# Tuning an antibody Fv against a BolA protein

Target, a BolA protein from Tremellomycetes: MDVDKTTLSVEQRMDQKLRSSLEIHHLEFVDTSGNCGMSYAVTIVSPNFAKKITLQRHKLVNQILAEEIAQLHAFSQKTLTPEQWEKEKTK

Starting Fv: VH: QVQLVQSGAEVKKPGSSVKVSCKASGYSFKVGDFHWVRQAPGQGLEWMGEIIPIVDDADYNQRFKGRVTITADESTSTAYMELSSLRSEDTAVYYCAREVDDGGHEHFIWGQGTLVTVSS VL: DIVMTQTPLSLSVTPGQPASISCRSSQSLLESDGNTYLHWYLQKPGQSPQLLIYEVSNRASGVPDRFSGSGSGTDFTLKISRVEAEDVGVYYCMQNFHLLLTFGQGTKLEIK

The two are predicted to dock like this:
């Protein structure tokens, strides 16, 4: 849990940066590279996305994670408000 | 060569509904939400609402609350706008627009517009 | 709701002369990402709106350099250094800083 900063994985750094920049209600990473840690799909639920169009939500996240995304082969994101997340769960 | 092609013009009676389609083609960029904007004859542009296709969730201008429904079909890259309980004031050109990411900057690509005429 | 106010609402210009259009927003359009979400569209007669300037000052592809945008915060300006016949139409500022997306009332430009 308390990992030395010099040994943090890309996923762990992304988690820490997102939680320090946004109010996180749900955060989930899925490795899409067959366990190589090279590609991720992330679901981010935050009230900070309220009233923002999807591309602006993605731009905000990309700025927060610029260094980490540069190390990845692929990165995709699903950015939701808490209200949108509740609707998705009842689908 | 990004294009949005809308369905053709319609003439409707008061109290009826209209459903306008908007098909996106030619995209090789990152794309975002579909938006609907209307323009009454000789008037300005009025935003009606948007849909976030990946979560199938729409947000509406409160001035249309209860009368507008926006949907999308990702398999055909098509968005729809349905306006119910039509009135003569709803006579307008209805535009779809789609967010595109062009070099890190968001802007709209617009459809050609669909004239909806509401007359008795 | 963010109110967008354009002035003037109508503009008649002799060909080759400059034109200037003002747009004011009821609140700042500057986001924490450092970008300002103010855009200019031109609607030529009988056409759909087309992008001229995005994020205050960036010309869209194919837009002549006689068009320029400036401003910050809540005050924005579109300038045409030398108006040409093809510039006729209605100019709109638009914000996508947050929903509800809103447009200015439009400025109709005509050739005198």
């Amino acid at each position: 849990m308390d990992v030395d900063k010099t040994t943090l994985s890309v996923e762990q750094r992304m988690d820490q940066k997102l939680r320090s920049s946004l109010e996180i209600h749900h955060l989930e990473f899925v490795d899409t590279s067959g366990n190589c840690g090279m590609s991720y799909a992330v679901t981010i639920v935050s009230p900070n996305f309220a009233k923002k169009i999807t591309l602006q939500r993605h731009k905000l996240v990309n700025q927060i994670l610029a260094e980490e995304i540069a190390q990845l082969h692929a990165f995709s994101q699903k950015t939701l408000t808490p209200e949108q997340w509740e609707k998705e769960k009842t689908k | 060569q990004v294009q949005l092609v809308q369905s053709g013009a319609e003439v409707k009676k008061p109290g009826s509904s209209v459903k306008v389609s908007c098909k996106a083609s030619g995209y090789s960029f990152k794309v975002g939400d579909f938006h609907w904007v209307r323009q009454a004859p000789g008037q300005g542009l009025e935003w009606m609402g948007e849909i976030i296709p990946i979560v199938d969730d729409a947000d509406y201008n409160q001035r249309f609350k209860g009368r507008v429904t926006i949907t999308a079909d990702e398999s055909t890259s098509t968005a729809y706008m349905e306006l119910s309980s039509l009135r003569s004031e709803d006579t307008a050109v209805y535009y779809c627009a789609r967010e595109v990411d062009d070099g890190g900057h968001e802007h709209f690509i617009w459809g050609q517009g669909t004239l909806v005429t509401v007359s008795s | 709701d963010i109110v967008m106010t354009q002035t003037p609402l109508s503009l008649s210009v002799t060909p080759g002369q400059p034109a200037s259009i003002s747009c004011r927003s009821s609140q700042s359009l500057l986001e924490s990402d450092g970008n300002t979400y103010l855009h200019w569209y031109l609607q030529k007669p009988g056409q759909s709106p087309q992008l001229l300037i995005y994020e205050v000052s960036n010309r869209a592809s194919g837009v002549p350099d006689r068009f320029s945008g400036s401003g910050s915060g809540t005050d924005f300006t579109l300038k045409i250094s030398r108006v040409e016949a093809e510039d006729v139409g209605v100019y709109y500022c638009m914000q996508n800083f947050h929903l509800l997306l809103t447009f200015g009332q439009g400025t109709k430009l005509e050739i005198k």

The site centers on the target's K51–I53 loop and the helical stretch from T54 to Q63. It extends to strand residues Q77, K78 and L80, and on to Q84, K87, E88 and K91. Binder residues are marked HC (heavy chain) or LC (light chain), unmarked residues belong to the target, and numbering is sequential along each chain. All structures and outcomes here come from computational prediction, not from experiment.

## The CDRs facing the loop and adjoining helix

How do HC D33K, HC D57T and LC L99E fare together? Predicted binding is far weaker than for the starting design. Originally, HC D33 in CDR-H1 hydrogen-bonds to T54, HC D57 in CDR-H2 pairs with Q84 and K87, and LC L99 in CDR-L3 rests against K51 and I53. The variant cannot be placed reliably, so its contacts are unknown, but removing two acids may suit this lysine-rich site poorly.

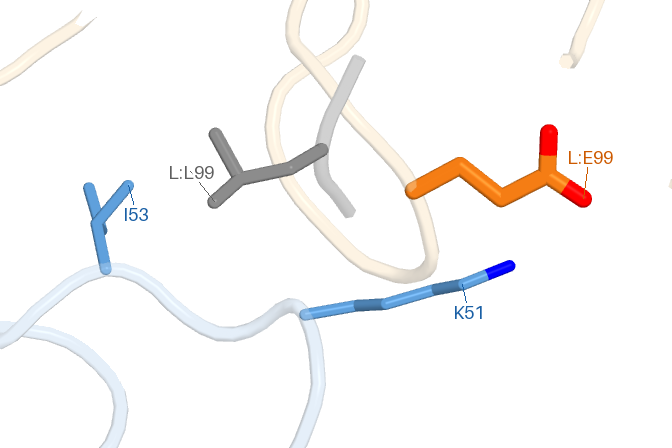
LC L99E is overlaid on the starting pose near K51 and I53, with the old side chain gray, the new one orange and target residues blue. In every panel, a dashed line is a polar contact in that particular model; some don't hold up in repeat predictions, and the text doesn't count them.

What follows from HC D33M with HC V100M and HC D101W in CDR-H3? The variant underperforms badly in silico. The two original CDR-H3 residues only graze L55, and no dependable structure shows where their replacements go. Methionine cannot reproduce the aspartate's hydrogen bonds to T54, though the added bulk could also matter.

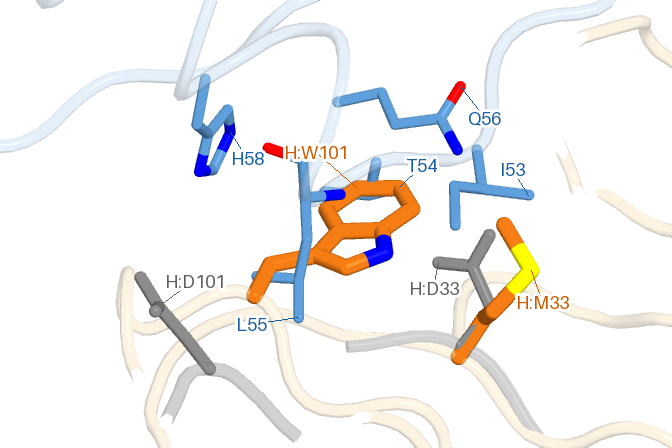
HC D101W and HC D33M are overlaid on the starting pose near T54, L55 and H58.

What about HC G32V, LC H98D and LC L99Y? The calculation strongly disfavors them. In the running best, HC G32 brushes L55, while LC H98 and LC L99 lie against K51. The variant's placement is uncertain, and the loss cannot be assigned to one edit.

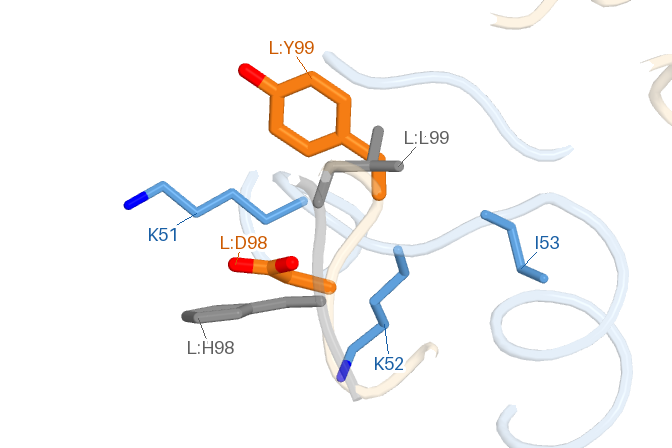
LC L99Y and LC H98D appear with K51, K52 and I53.

How does LC D33N, in CDR-L1, do alone? It is expected to be a much weaker binder. The aspartate makes only glancing contact with K59 and Q63, and the asparagine variant yields no trustworthy complex. A negative charge is gone, but such faint contacts do not explain so large a drop.

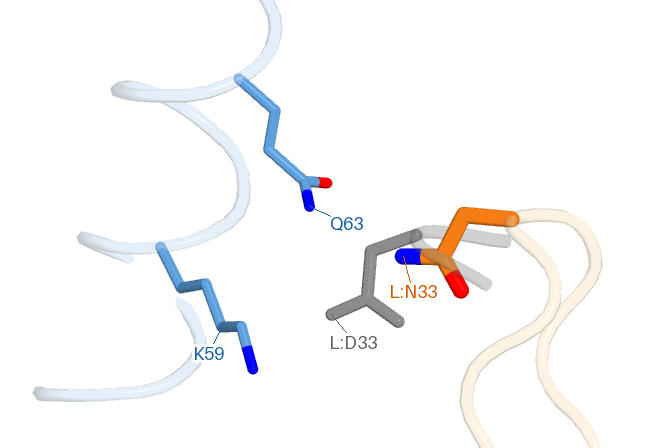
LC D33N is superimposed on the starting pose beside K59 and Q63.

What happens with HC D33Y, HC E50D and HC D57P? Predicted binding falls sharply. HC E50 scarcely reaches I53, but the two aspartates supply polar bonds to T54, Q84 and K87. With no reliable placement, the missing carboxylates are a plausible cause, as is proline's restriction of the CDR-H2 backbone.

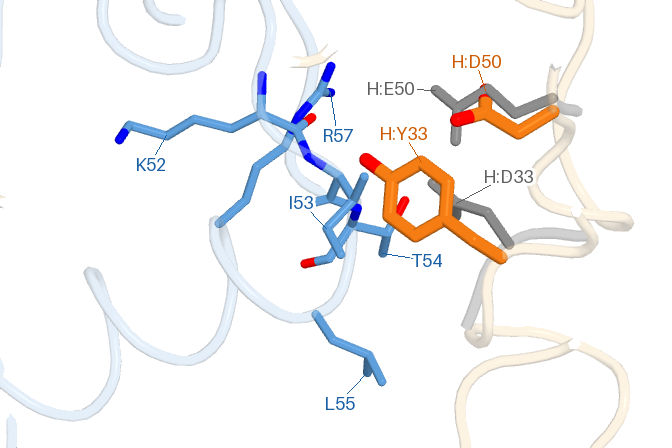
HC D33Y and HC E50D are overlaid on the starting pose near I53, T54 and R57.

How does LC H98D fare by itself? It underperforms by a wide margin in silico. Histidine lies against K51 in the running best, whereas the variant has no well-defined binding position. An acid beside a lysine looks attractive, so the contacts leave this result unexplained.

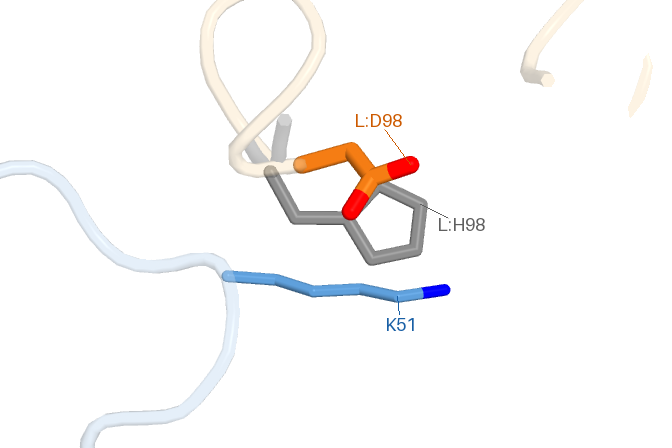
LC H98D is superimposed on the starting pose next to K51.

And HC D33N by itself? Predicted binding is far weaker. The aspartate hydrogen-bonds to both the backbone and side chain of T54, and no convincing complex emerges without it. Asparagine is similar in size but neutral, with one accepting oxygen replaced by a donor group. This suggests that the carboxylate itself matters, as it often does near the start of a helix.

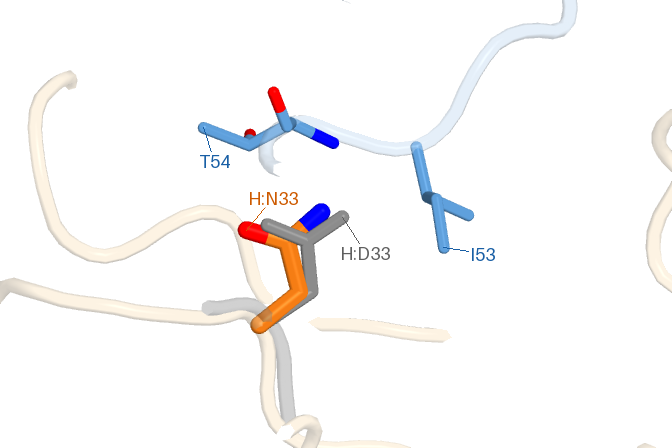
HC D33N is overlaid on the starting pose beside I53 and T54.

What do HC V31D, LC N96T and LC H98D do together? The variant outperforms the starting design in silico and becomes the running best, with all three edits carried forward. LC D98 stays against K51 and forms salt bridges with K51 and K52. LC T96 keeps the backbone hydrogen bond to Q56, while HC D31 gives up valine's light touch on L55 and has no steady partner. Elsewhere, HC E106 gains a hydrogen bond to Q56, and the LC F97 backbone gains one to K52. Since LC H98D is disfavored alone, its effect appears to depend on the accompanying edits.

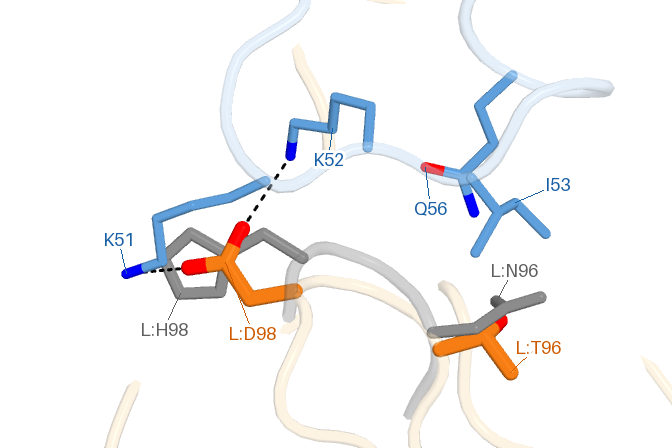
LC H98D and LC N96T are shown with K51, K52, I53 and Q56.

## The strand and the helix face

How do HC I54Q, LC D98K and LC L99W compare with the running best? The variant is expected to be a weaker binder. HC Q54 retains contact with K78 and adds hydrogen bonds to H58 and the backbones of Q77 and T79. However, LC K98 loses the salt bridges, and LC W99 keeps K51 but loses I53. Placing a positive charge beside the target's lysines may outweigh the new bonds.

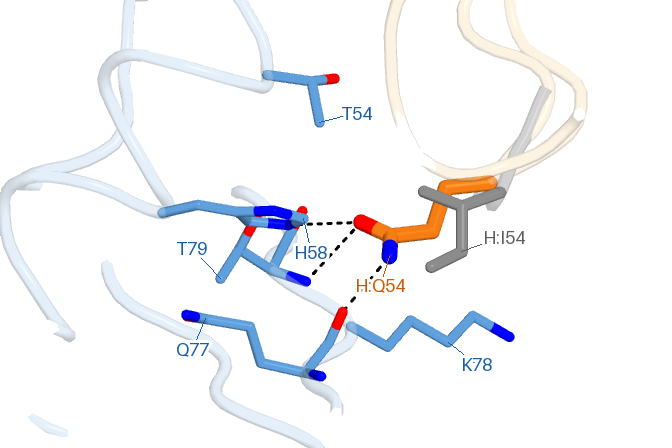
HC I54Q is shown among H58, Q77, K78 and T79.

What does HC D101E do? Predicted binding is essentially unchanged, so the running best keeps its aspartate. The longer glutamate makes less contact with L55, while HC E106 gains a salt bridge to K59. These shifts may offset each other.

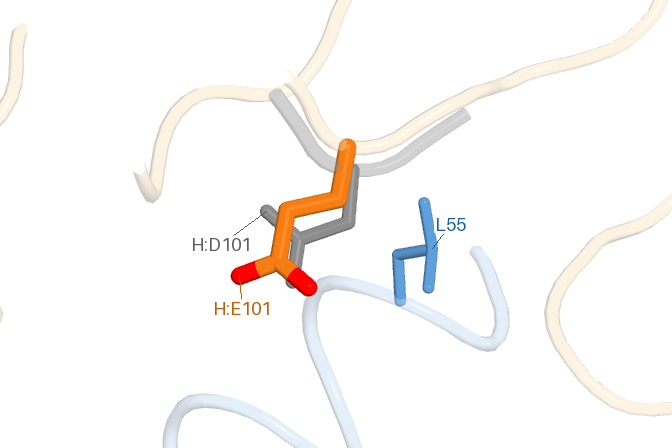
HC D101E appears beside L55.

What comes of HC D33N, HC V55L and HC D57R? The calculation heavily disfavors the set, and the complex is too uncertain to read. In the running best, these positions engage T54, the K78/L80 surface and the Q84/K87 pair, respectively. HC D33N is already costly alone, and arginine would bring a like charge toward K87, so little can be concluded about the leucine.

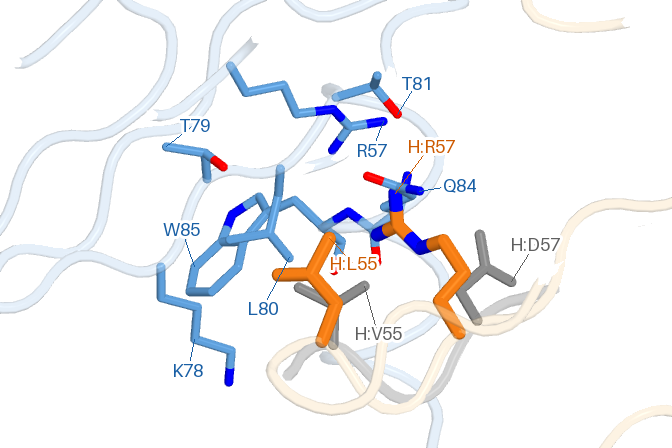
HC V55L and HC D57R are overlaid on the earlier pose near K78, L80 and Q84.

How about HC H35F, HC D101E and LC D33G? Predicted binding is much weaker. HC F35 meets I53 more fully than histidine does, HC E101 maintains contact with L55, and LC G33, like the aspartate, only skims Q63. Elsewhere, the LC D98 salt bridge to K51, the LC F97 bond to K52 and the packing of HC D57 against Q84 disappear. The local contacts do not account for the drop, which may be indirect.

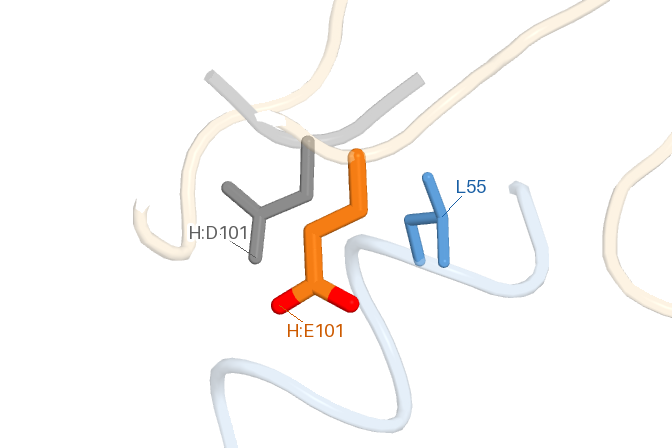
HC D101E is drawn with target residue L55.

## CDR-H2 and the helix around Q63

What is the effect of HC V55I? It is favored by the calculation and joins the running best. Isoleucine preserves valine's contacts with K78 and L80, reaches Q84 and makes a backbone hydrogen bond to K91. Its extra carbon probably covers this partly nonpolar patch better, although HC I54 eases away from K78 and HC D57 packs less against Q84.

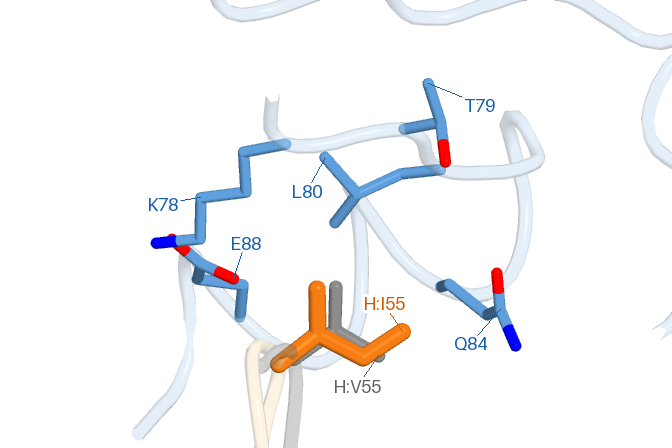
HC V55I is shown with K78, L80 and Q84.

How do HC I54K, HC H107Y and LC D33N fare? Predicted binding is stronger, and all three enter the running best. Where isoleucine only brushes the strand, HC K54 lies along K78 and hydrogen-bonds to the Q77 backbone. HC Y107 replaces a histidine with no stable contact, settling against L55, Q56 and K59 and hydrogen-bonding to Q56. LC N33 turns a marginal contact into packing against L60 and Q63, and both it and LC N35 hydrogen-bond to Q63.

These gains seem to outweigh the hydrogen bonds lost from HC G104, HC E106 and LC F97. No single edit can take the credit, and LC D33N, strongly disfavored alone in the starting design, again points to the importance of context.

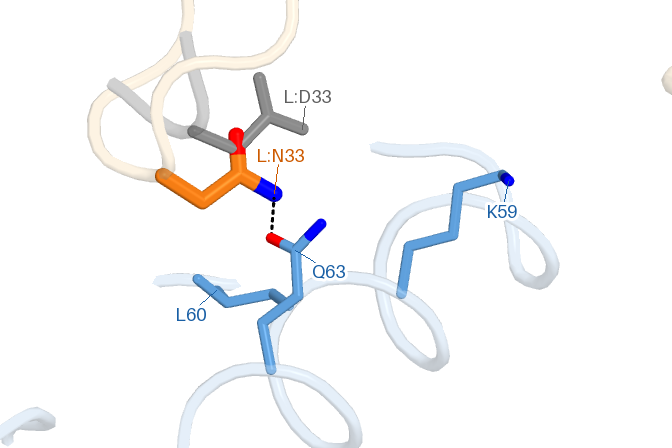
LC D33N appears with K59, L60 and Q63.

What does HC D57S change? The variant underperforms in silico and is not kept. Serine still hydrogen-bonds to Q84 and also packs against it, but the salt bridge to K87 is gone. Several distant contacts shift as well, yet the simplest inference is that this position benefits from a negative charge.

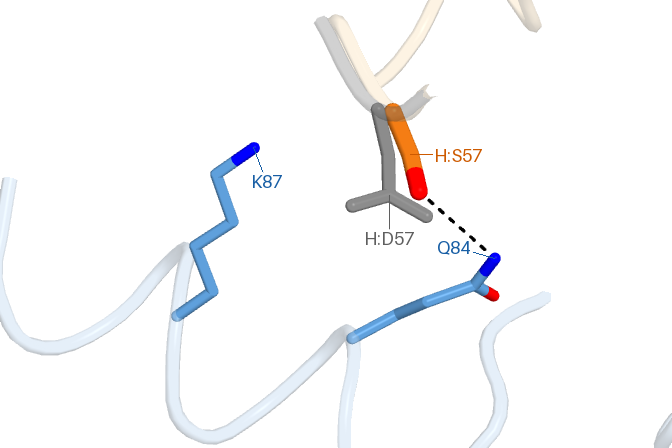
HC D57S is shown beside Q84 and K87.

## The whole interface

The best design overall carries HC V31D, HC I54K, HC V55I, HC H107Y, LC D33N, LC N96T and LC H98D. It is expected to be a far stronger binder than the starting design, and its interface is modelled with confidence.

Its sequence: VH: QVQLVQSGAEVKKPGSSVKVSCKASGYSFKDGDFHWVRQAPGQGLEWMGEIIPKIDDADYNQRFKGRVTITADESTSTAYMELSSLRSEDTAVYYCAREVDDGGHEYFIWGQGTLVTVSS VL: DIVMTQTPLSLSVTPGQPASISCRSSQSLLESNGNTYLHWYLQKPGQSPQLLIYEVSNRASGVPDRFSGSGSGTDFTLKISRVEAEDVGVYYCMQTFDLLLTFGQGTKLEIK

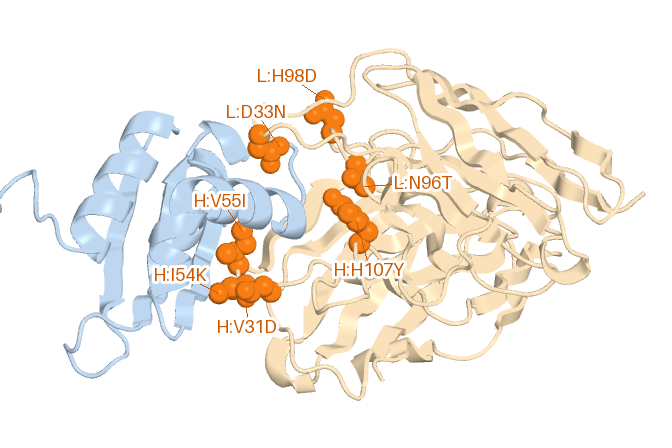
The final complex shows the target in pale blue and the binder in pale orange, with side chains that differ from the start as orange spheres.

The predictions favor acids at specific points on this lysine-rich surface. Single edits support aspartate at HC 33 for T54 and at HC 57 for Q84 and K87. HC E106 and LC E55 pair with K59, and LC E31 with K52, though no variant tests them.

For packing, the calculation prefers isoleucine to valine at HC 55, against K78 and L80. The best model also places LC L99 on K51 and I53, and the aromatic HC Y107 across L55, Q56 and K59. Hydrogen bonds come from HC K54 to the Q77 backbone, LC T96 to Q56 and LC N33 to Q63. The edits at those three positions, like HC H107Y and LC H98D, are favored only in combinations, and the LC D98 salt bridges do not persist in the final model.

The predictions argue against removing the carboxylate at HC 33 or HC 57, even for a small polar substitute. More tentatively, they discourage lysine at LC 98 and acidic or bulky aromatic residues at LC 99. They also warn against moving LC D33N or LC H98D into another design without the edits that accompany them.